How does a small protein grip a site that combines the polar backbone of a strand with greasy and aromatic side chains? That is the problem posed by our target, an alcohol dehydrogenase catalytic domain-containing protein from Actinomycetes.

The target sequence: MQIKAAVLRAADGPYRIEDVELPAPRAGQVLVRIAGAGLCHTDLLPRVPGFLAAPPIITGHEGSGVVEAVGPDVTDLVPGDHVVLSFDSCGHCANCLAGHPAYCETFFPRNLTGHDPDGEQPVLDDGGAAIAARWFGQSSFASHSVVAARNAVKWRPAASA

The starting minibinder, of 70 residues: GIKELKRRIRRVLTSIEGVEDVEIKINGNTLPIRVPSKKGLKIFLTVDEDDDEEDIEIKLQLIKLMAENF

All structures and binding effects here are computed predictions, not laboratory measurements. The binder meets the target mainly through its third strand and second helix. Each round mutates the parent sequence, meaning the best binder so far.

## Round 1: Leu41Ile/Phe70Leu

The binder's strand residue Leu41 rests on target Ile34, Ala35 and Gly36, and its terminal Phe70 on target Lys4, Ala5, Ile17, Phe141 and Ala142. Is complex formation favoured or disfavoured by Leu41Ile/Phe70Leu? Neither, by prediction, so the parent sequence stays. Ile41 keeps only target Ala35, and Leu70 gives up Ala5 and Phe141, so some of this packing seems dispensable.

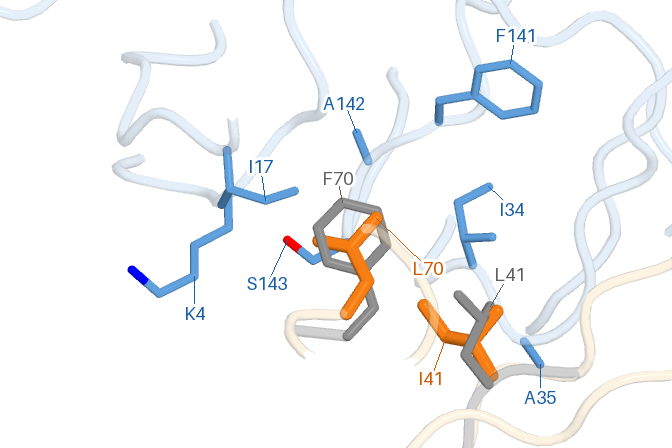
Leu41Ile/Phe70Leu near target Ile34, Ala35, Ile17 and Phe141, with old side chains gray, new ones orange and target residues blue. Dashes in these pictures mark polar contacts in a single prediction; some don't hold up in repeat predictions, and the text doesn't count them.

## Round 2: Gln61His

Gln61, on the binder's helix, has no lasting target contact. After Gln61His, does binding go down? No, it is predicted to stay level. The histidine only grazes target Tyr15, probably too lightly to matter.

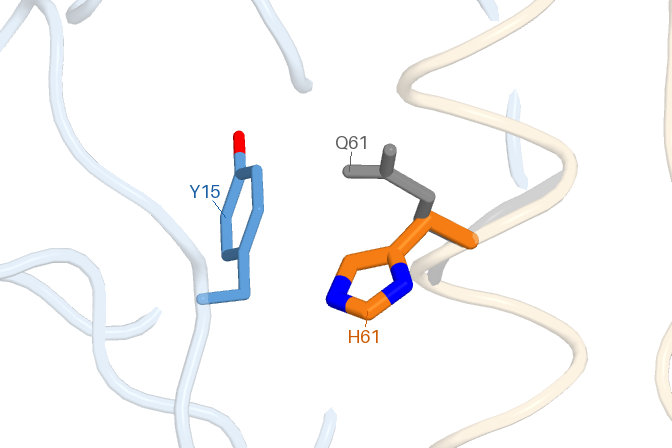
Gln61His beside target Tyr15.

## Round 3: Leu45Arg

The binder's strand residue Leu45 just brushes target Leu39. Should we expect Leu45Arg to boost binding? No, expect a decline. Arginine forms a salt bridge with target Glu62, but binder Thr46 loses its backbone hydrogen bond to Leu39. Accommodating the long, charged side chain may disturb the strand.

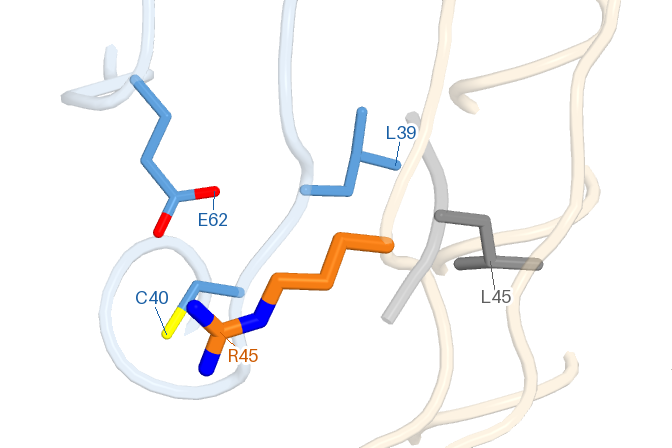
Leu45Arg with target Leu39, Cys40 and Glu62.

## Round 4: Lys59Glu/Leu62Ser

On the binder's helix, Lys59 lies against target Leu39, Cys40, His41 and Leu44, and Leu62 against target Tyr15 and Leu39. Does Lys59Glu/Leu62Ser hurt or help? It badly hurts predicted binding. No reliable bound arrangement emerges. Lost nonpolar packing is plausible, though we cannot divide the blame.

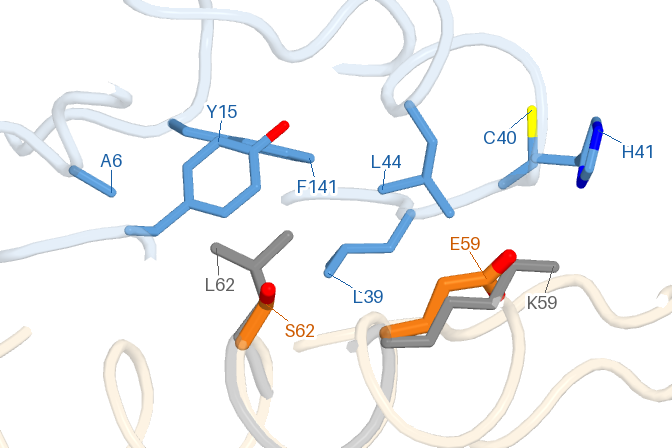
Lys59Glu/Leu62Ser with target Tyr15, Leu39, His41 and Leu44.

## Round 5: Leu41Ser/Asn69Gln

Binder Leu41 spans target Ile34 to Gly36, while the helix's Asn69 touches target Ile17. How would you characterise Leu41Ser/Asn69Gln? Unfavourable: modelled binding suffers. Serine reaches only Ala35, and glutamine still meets Ile17. Either mutation could be responsible.

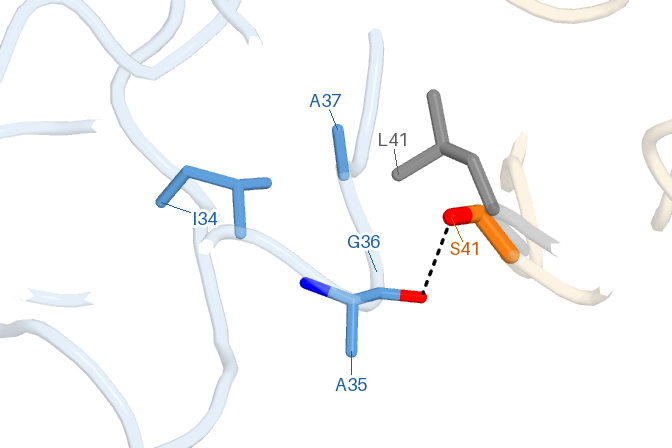
Leu41Ser beside target Ile34 to Ala37.

## Round 6: Leu45Ile/Met66Ser

Consider Leu45Ile/Met66Ser, where binder Leu45 skims target Leu39 and the helix's Met66 leans on target Phe141. Does it raise, lower or preserve binding? It lowers it, in the prediction. Ile45 settles against Leu39, but Ser66 has no stable partner. Uncovering Phe141 may be the cost, though neither mutation is tested alone.

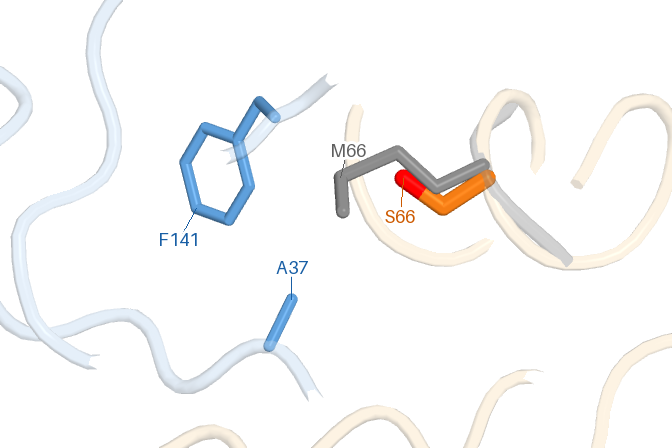
Met66Ser with target Ala37 and Phe141.

## Round 7: Lys59Phe

Binder Lys59 lies among target Leu39, Cys40, His41 and Leu44. Does Lys59Phe favour or disfavour the complex? It is predicted to favour it, and this becomes the parent sequence. Phenylalanine keeps the same neighbours, while binder Leu45 and Asp55 gain packing on target Leu39 and His41, respectively. A ring probably suits this largely nonpolar patch better than a charge does.

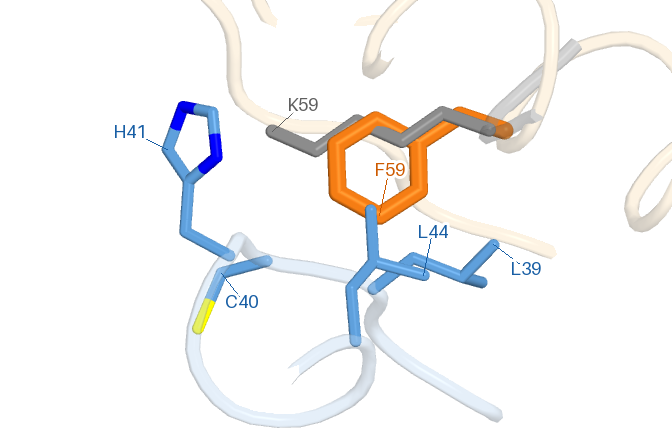
Lys59Phe with target Leu39, Cys40, His41 and Leu44.

## Round 8: Leu62Glu

Binder Leu62 now touches target Tyr15, Leu39 and Phe141. Does binding fall after Leu62Glu? Yes, predicted binding falls steeply. The glutamate keeps Tyr15 and forms a salt bridge with target Arg47, but leaves Leu39 and Phe141, and binder Ile58 and Phe70 lose packing too. An ion pair apparently cannot replace this hydrophobic contact.

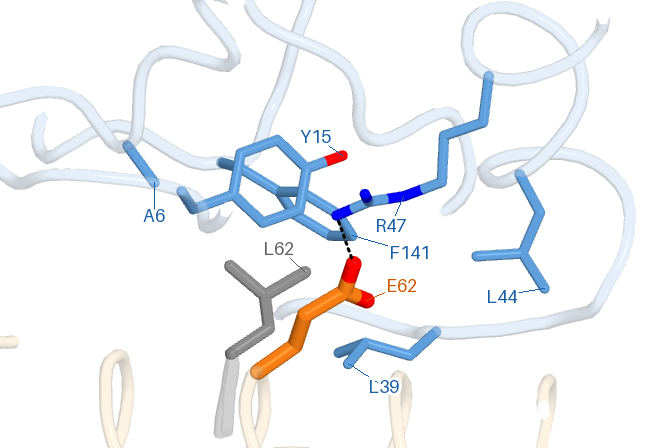
Leu62Glu with target Tyr15, Leu39, Arg47 and Phe141.

## Round 9: Asn69Phe

Binder Asn69 touches only target Ile17. Is Asn69Phe likely to boost binding? No, expect a large decline. The ring adds target Lys4, Ala142 and Ser143, while binder Leu41 loses target Ile34. These contacts do not explain the drop, and touching more need not mean fitting better.

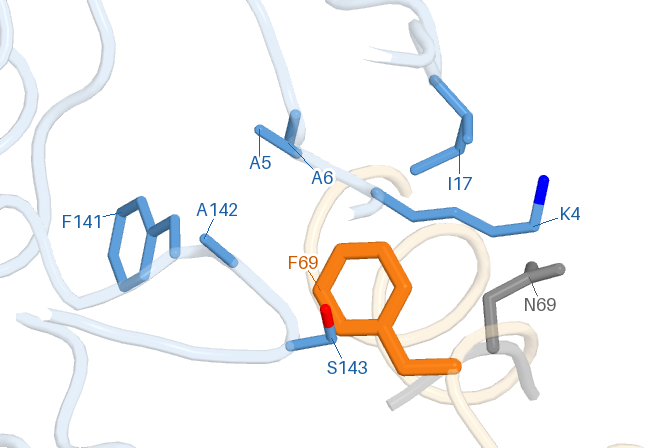
Asn69Phe near target Lys4, Ile17, Ala142 and Ser143, with the old binder laid onto the new pose.

## Round 10: Leu62Gly

Return to binder Leu62, against target Tyr15, Leu39 and Phe141. Would you say Leu62Gly helps or hurts? It severely hurts computed binding, and the binder cannot be placed with confidence. Glycine removes the side chain and may also loosen the helix.

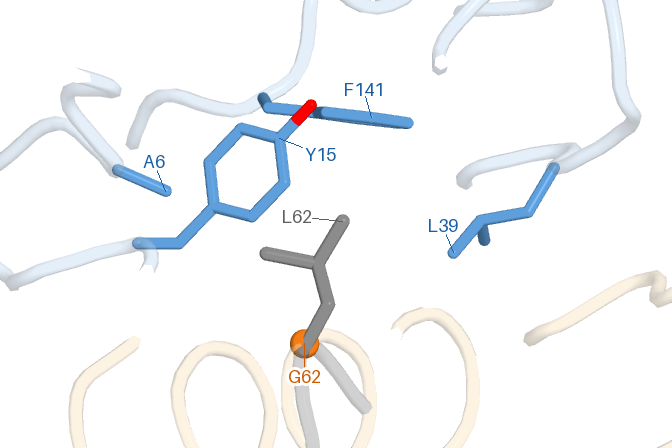
Leu62Gly with target Tyr15, Leu39 and Phe141.

## Round 11: Leu62Pro

Leu62Pro replaces the same leucine, amid the same target residues. What is its effect? Strongly unfavourable for predicted binding. Proline retains only target Tyr15, and although binder Gln61 gains a hydrogen bond to that residue's backbone, lost packing and a strained helix probably outweigh it.

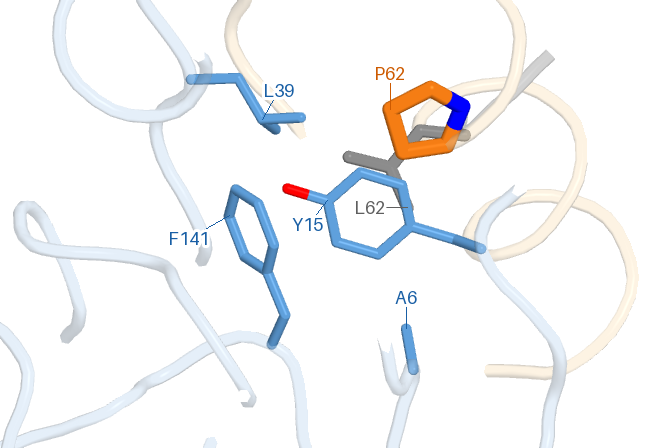
Leu62Pro with target Tyr15, Leu39 and Phe141.

## Round 12: Leu41Val/Leu45Thr

On the binder's strand, Leu41 covers target Ile34 to Gly36, and Leu45 meets target Leu39. Does Leu41Val/Leu45Thr raise, lower or preserve binding? It raises predicted binding, and both mutations join the parent sequence. Val41 touches just Ala35, Thr45 adds a hydrogen bond to Leu39's backbone, and binder Phe44 gains packing on target Ala37 and Gly38. Both new residues are beta-branched, which may suit the strand.

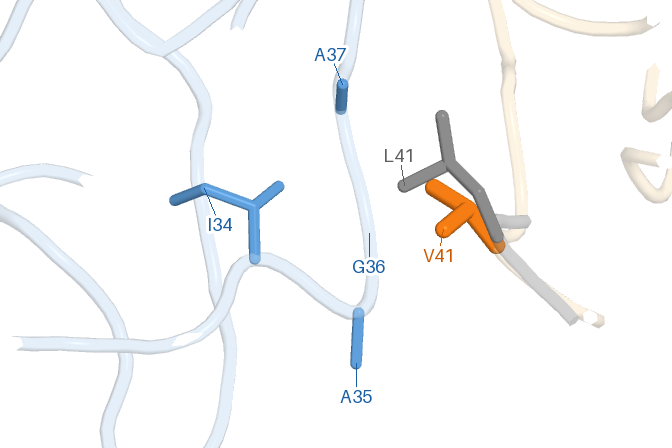
Leu41Val beside target Ile34 to Ala37.

## Round 13: Val41Leu

Binder Val41 sits on target Ala35. Is the complex favoured or disfavoured by Val41Leu? Strongly disfavoured, by prediction. Leucine regains target Ile34 and Gly36, but binder Phe44 and Thr45 lose packing on target Ala37 and Leu39, respectively. Valine thus seems to matter in this particular sequence.

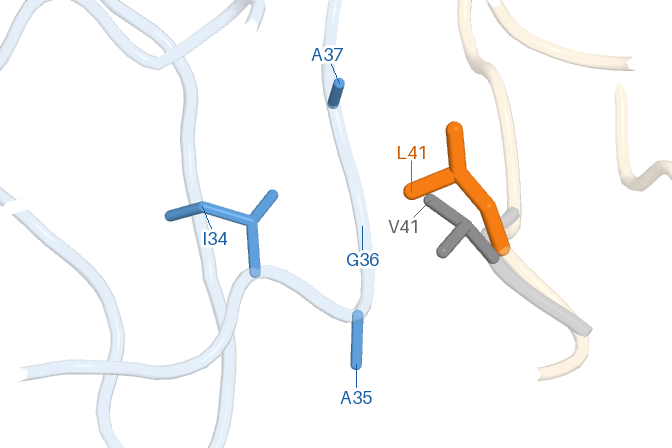
Val41Leu beside target Ile34 to Ala37.

## Round 14: Phe44Val/Ile63Glu

Binder Phe44 makes backbone hydrogen bonds with target Ala37 and Leu39, and the helix's Ile63 scarcely reaches Leu39. After Phe44Val/Ile63Glu, does binding go down? Yes, modelled binding drops sharply, leaving no trustworthy complex to inspect. A charge at position 63 might upset the binder's fold, but the two effects cannot be separated.

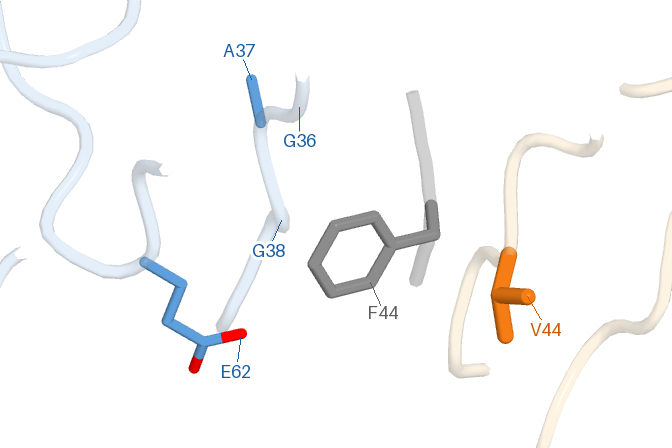
Phe44Val near target Ala37, Gly38 and Glu62, with the variant laid onto the earlier design's pose.

## Round 15: Gln61His

Binder Gln61 still lacks a steady target partner. Should we expect a boost from Gln61His in the present parent sequence? No, expect little change. Histidine again merely brushes target Tyr15, suggesting a peripheral position.

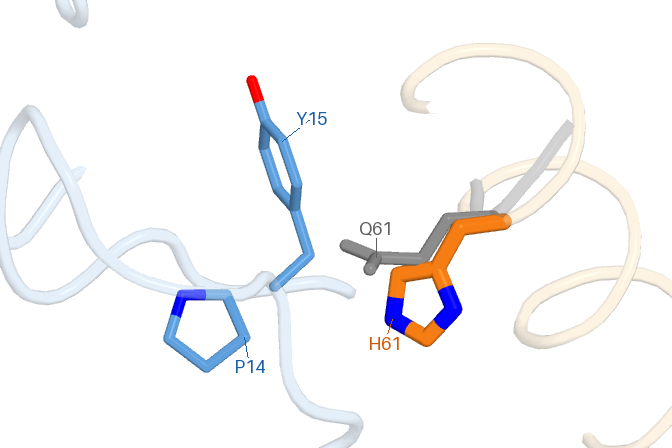
Gln61His with target Pro14 and Tyr15.

## Round 16: Val41Leu/Asp48Tyr

Binder Val41 touches target Ala35, while Asp48, along the same strand, has no persistent target contact. Does Val41Leu/Asp48Tyr hurt or help? Neither, by prediction, and the parent sequence stays. Leucine again spans target Ile34 to Gly36, and tyrosine finds no stable partner. The contacts do not explain why leucine is tolerated here yet costly alone.

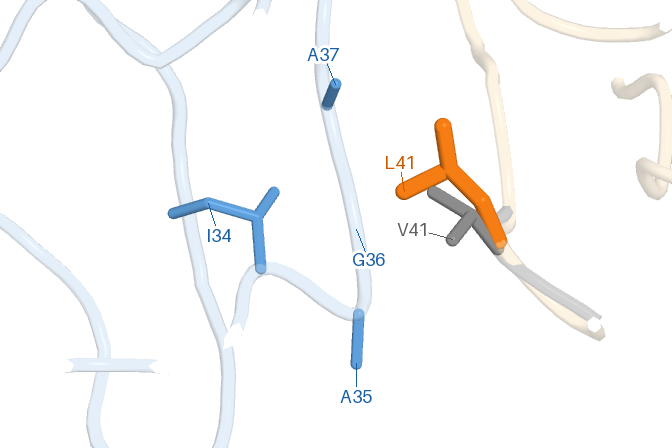
Val41Leu with target Ile34, Ala35 and Gly36.

## Round 17: Glu17Asp

The binder's Glu17 lies in a loop away from the target. How would you describe the effect of Glu17Asp? Neutral: computed binding is essentially unaltered. Aspartate keeps the charge and also stays clear of the target, which probably explains it.

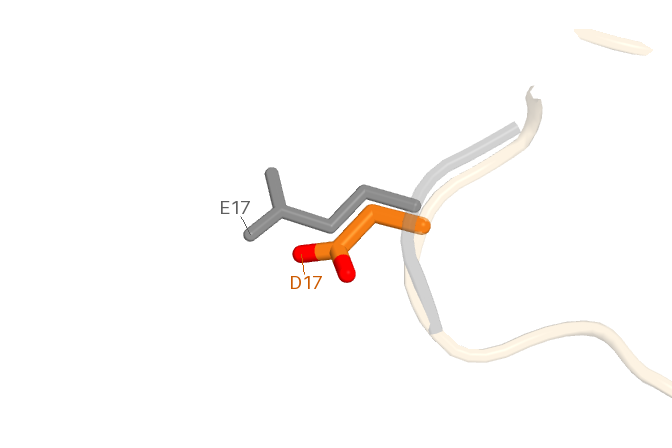
Glu17Asp, with no target residue close enough to draw.

## Round 18: Phe44Thr/Gln61Gly

Take Phe44Thr/Gln61Gly. Besides its backbone bonds, binder Phe44 rests on target Ala37 and Gly38, while Gln61 remains unengaged. Is binding raised, lowered or preserved? It is predicted to be preserved, and the parent sequence stands. Gly61 has no steady contact, and Thr44 loses the packing but keeps the backbone bonds, which seem to matter more than the ring.

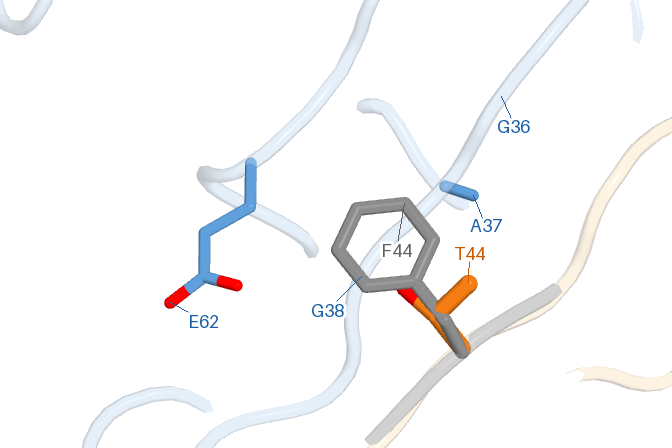
Phe44Thr with target Ala37, Gly38 and Glu62.

## Round 19: Asn69Tyr

Binder Asn69 rests against target Ile17. Is complex formation favoured or disfavoured by Asn69Tyr? Heavily disfavoured, in the prediction. Tyrosine still touches only Ile17, while binder Thr45 and Asp51 lose packing on target Leu39 and His41, respectively. As with phenylalanine, bulk here may shift how the binder sits.

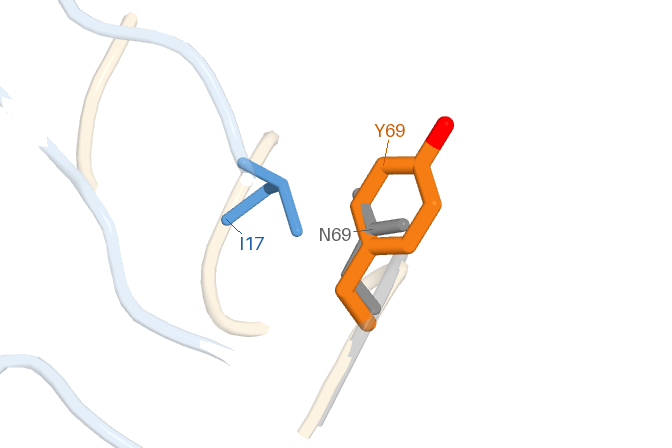
Asn69Tyr beside target Ile17.

## What does this target want?

The best design carries Leu41Val/Leu45Thr/Lys59Phe. It is predicted to bind far better than the start, with a confidently modelled interface.

Its sequence: GIKELKRRIRRVLTSIEGVEDVEIKINGNTLPIRVPSKKGVKIFTTVDEDDDEEDIEIFLQLIKLMAENF

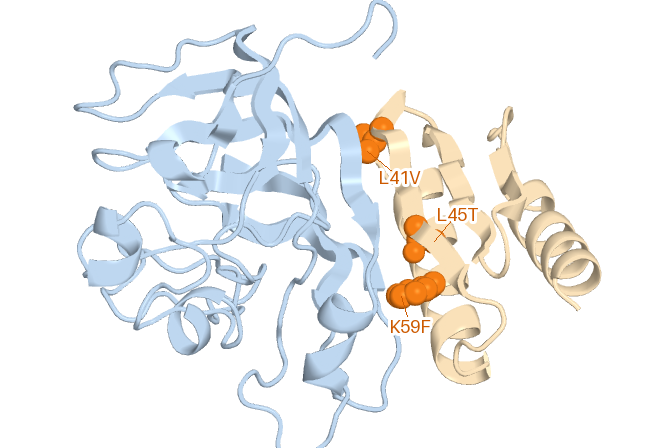
The whole final complex, target pale blue and binder pale orange, with side chains that differ from the start as orange spheres.

The predictions favour a binder strand whose backbone, at positions 42 and 44, pairs with target Ala35, Ala37 and Leu39. They prefer the small, branched combination of Val41 and Thr45 on that strand, although valine's advantage depends on context and threonine is never introduced alone.

On the binder's helix they favour hydrophobic side chains: an aromatic ring at 59 against target Leu39, Cys40, His41 and Leu44, and leucine at 62 against target Tyr15, Leu39 and Phe141. Binder Ile58, Leu65, Met66 and Phe70 extend that surface, while Asp51 and Asp55 hydrogen-bond to target His41. Binder position 61 appears tolerant.

The predictions argue against giving the binder arginine at 45, an aromatic ring in place of the small Asn69, or glutamate, glycine or proline at 62. They do not reward a new salt bridge that comes at the expense of strand pairing or central packing.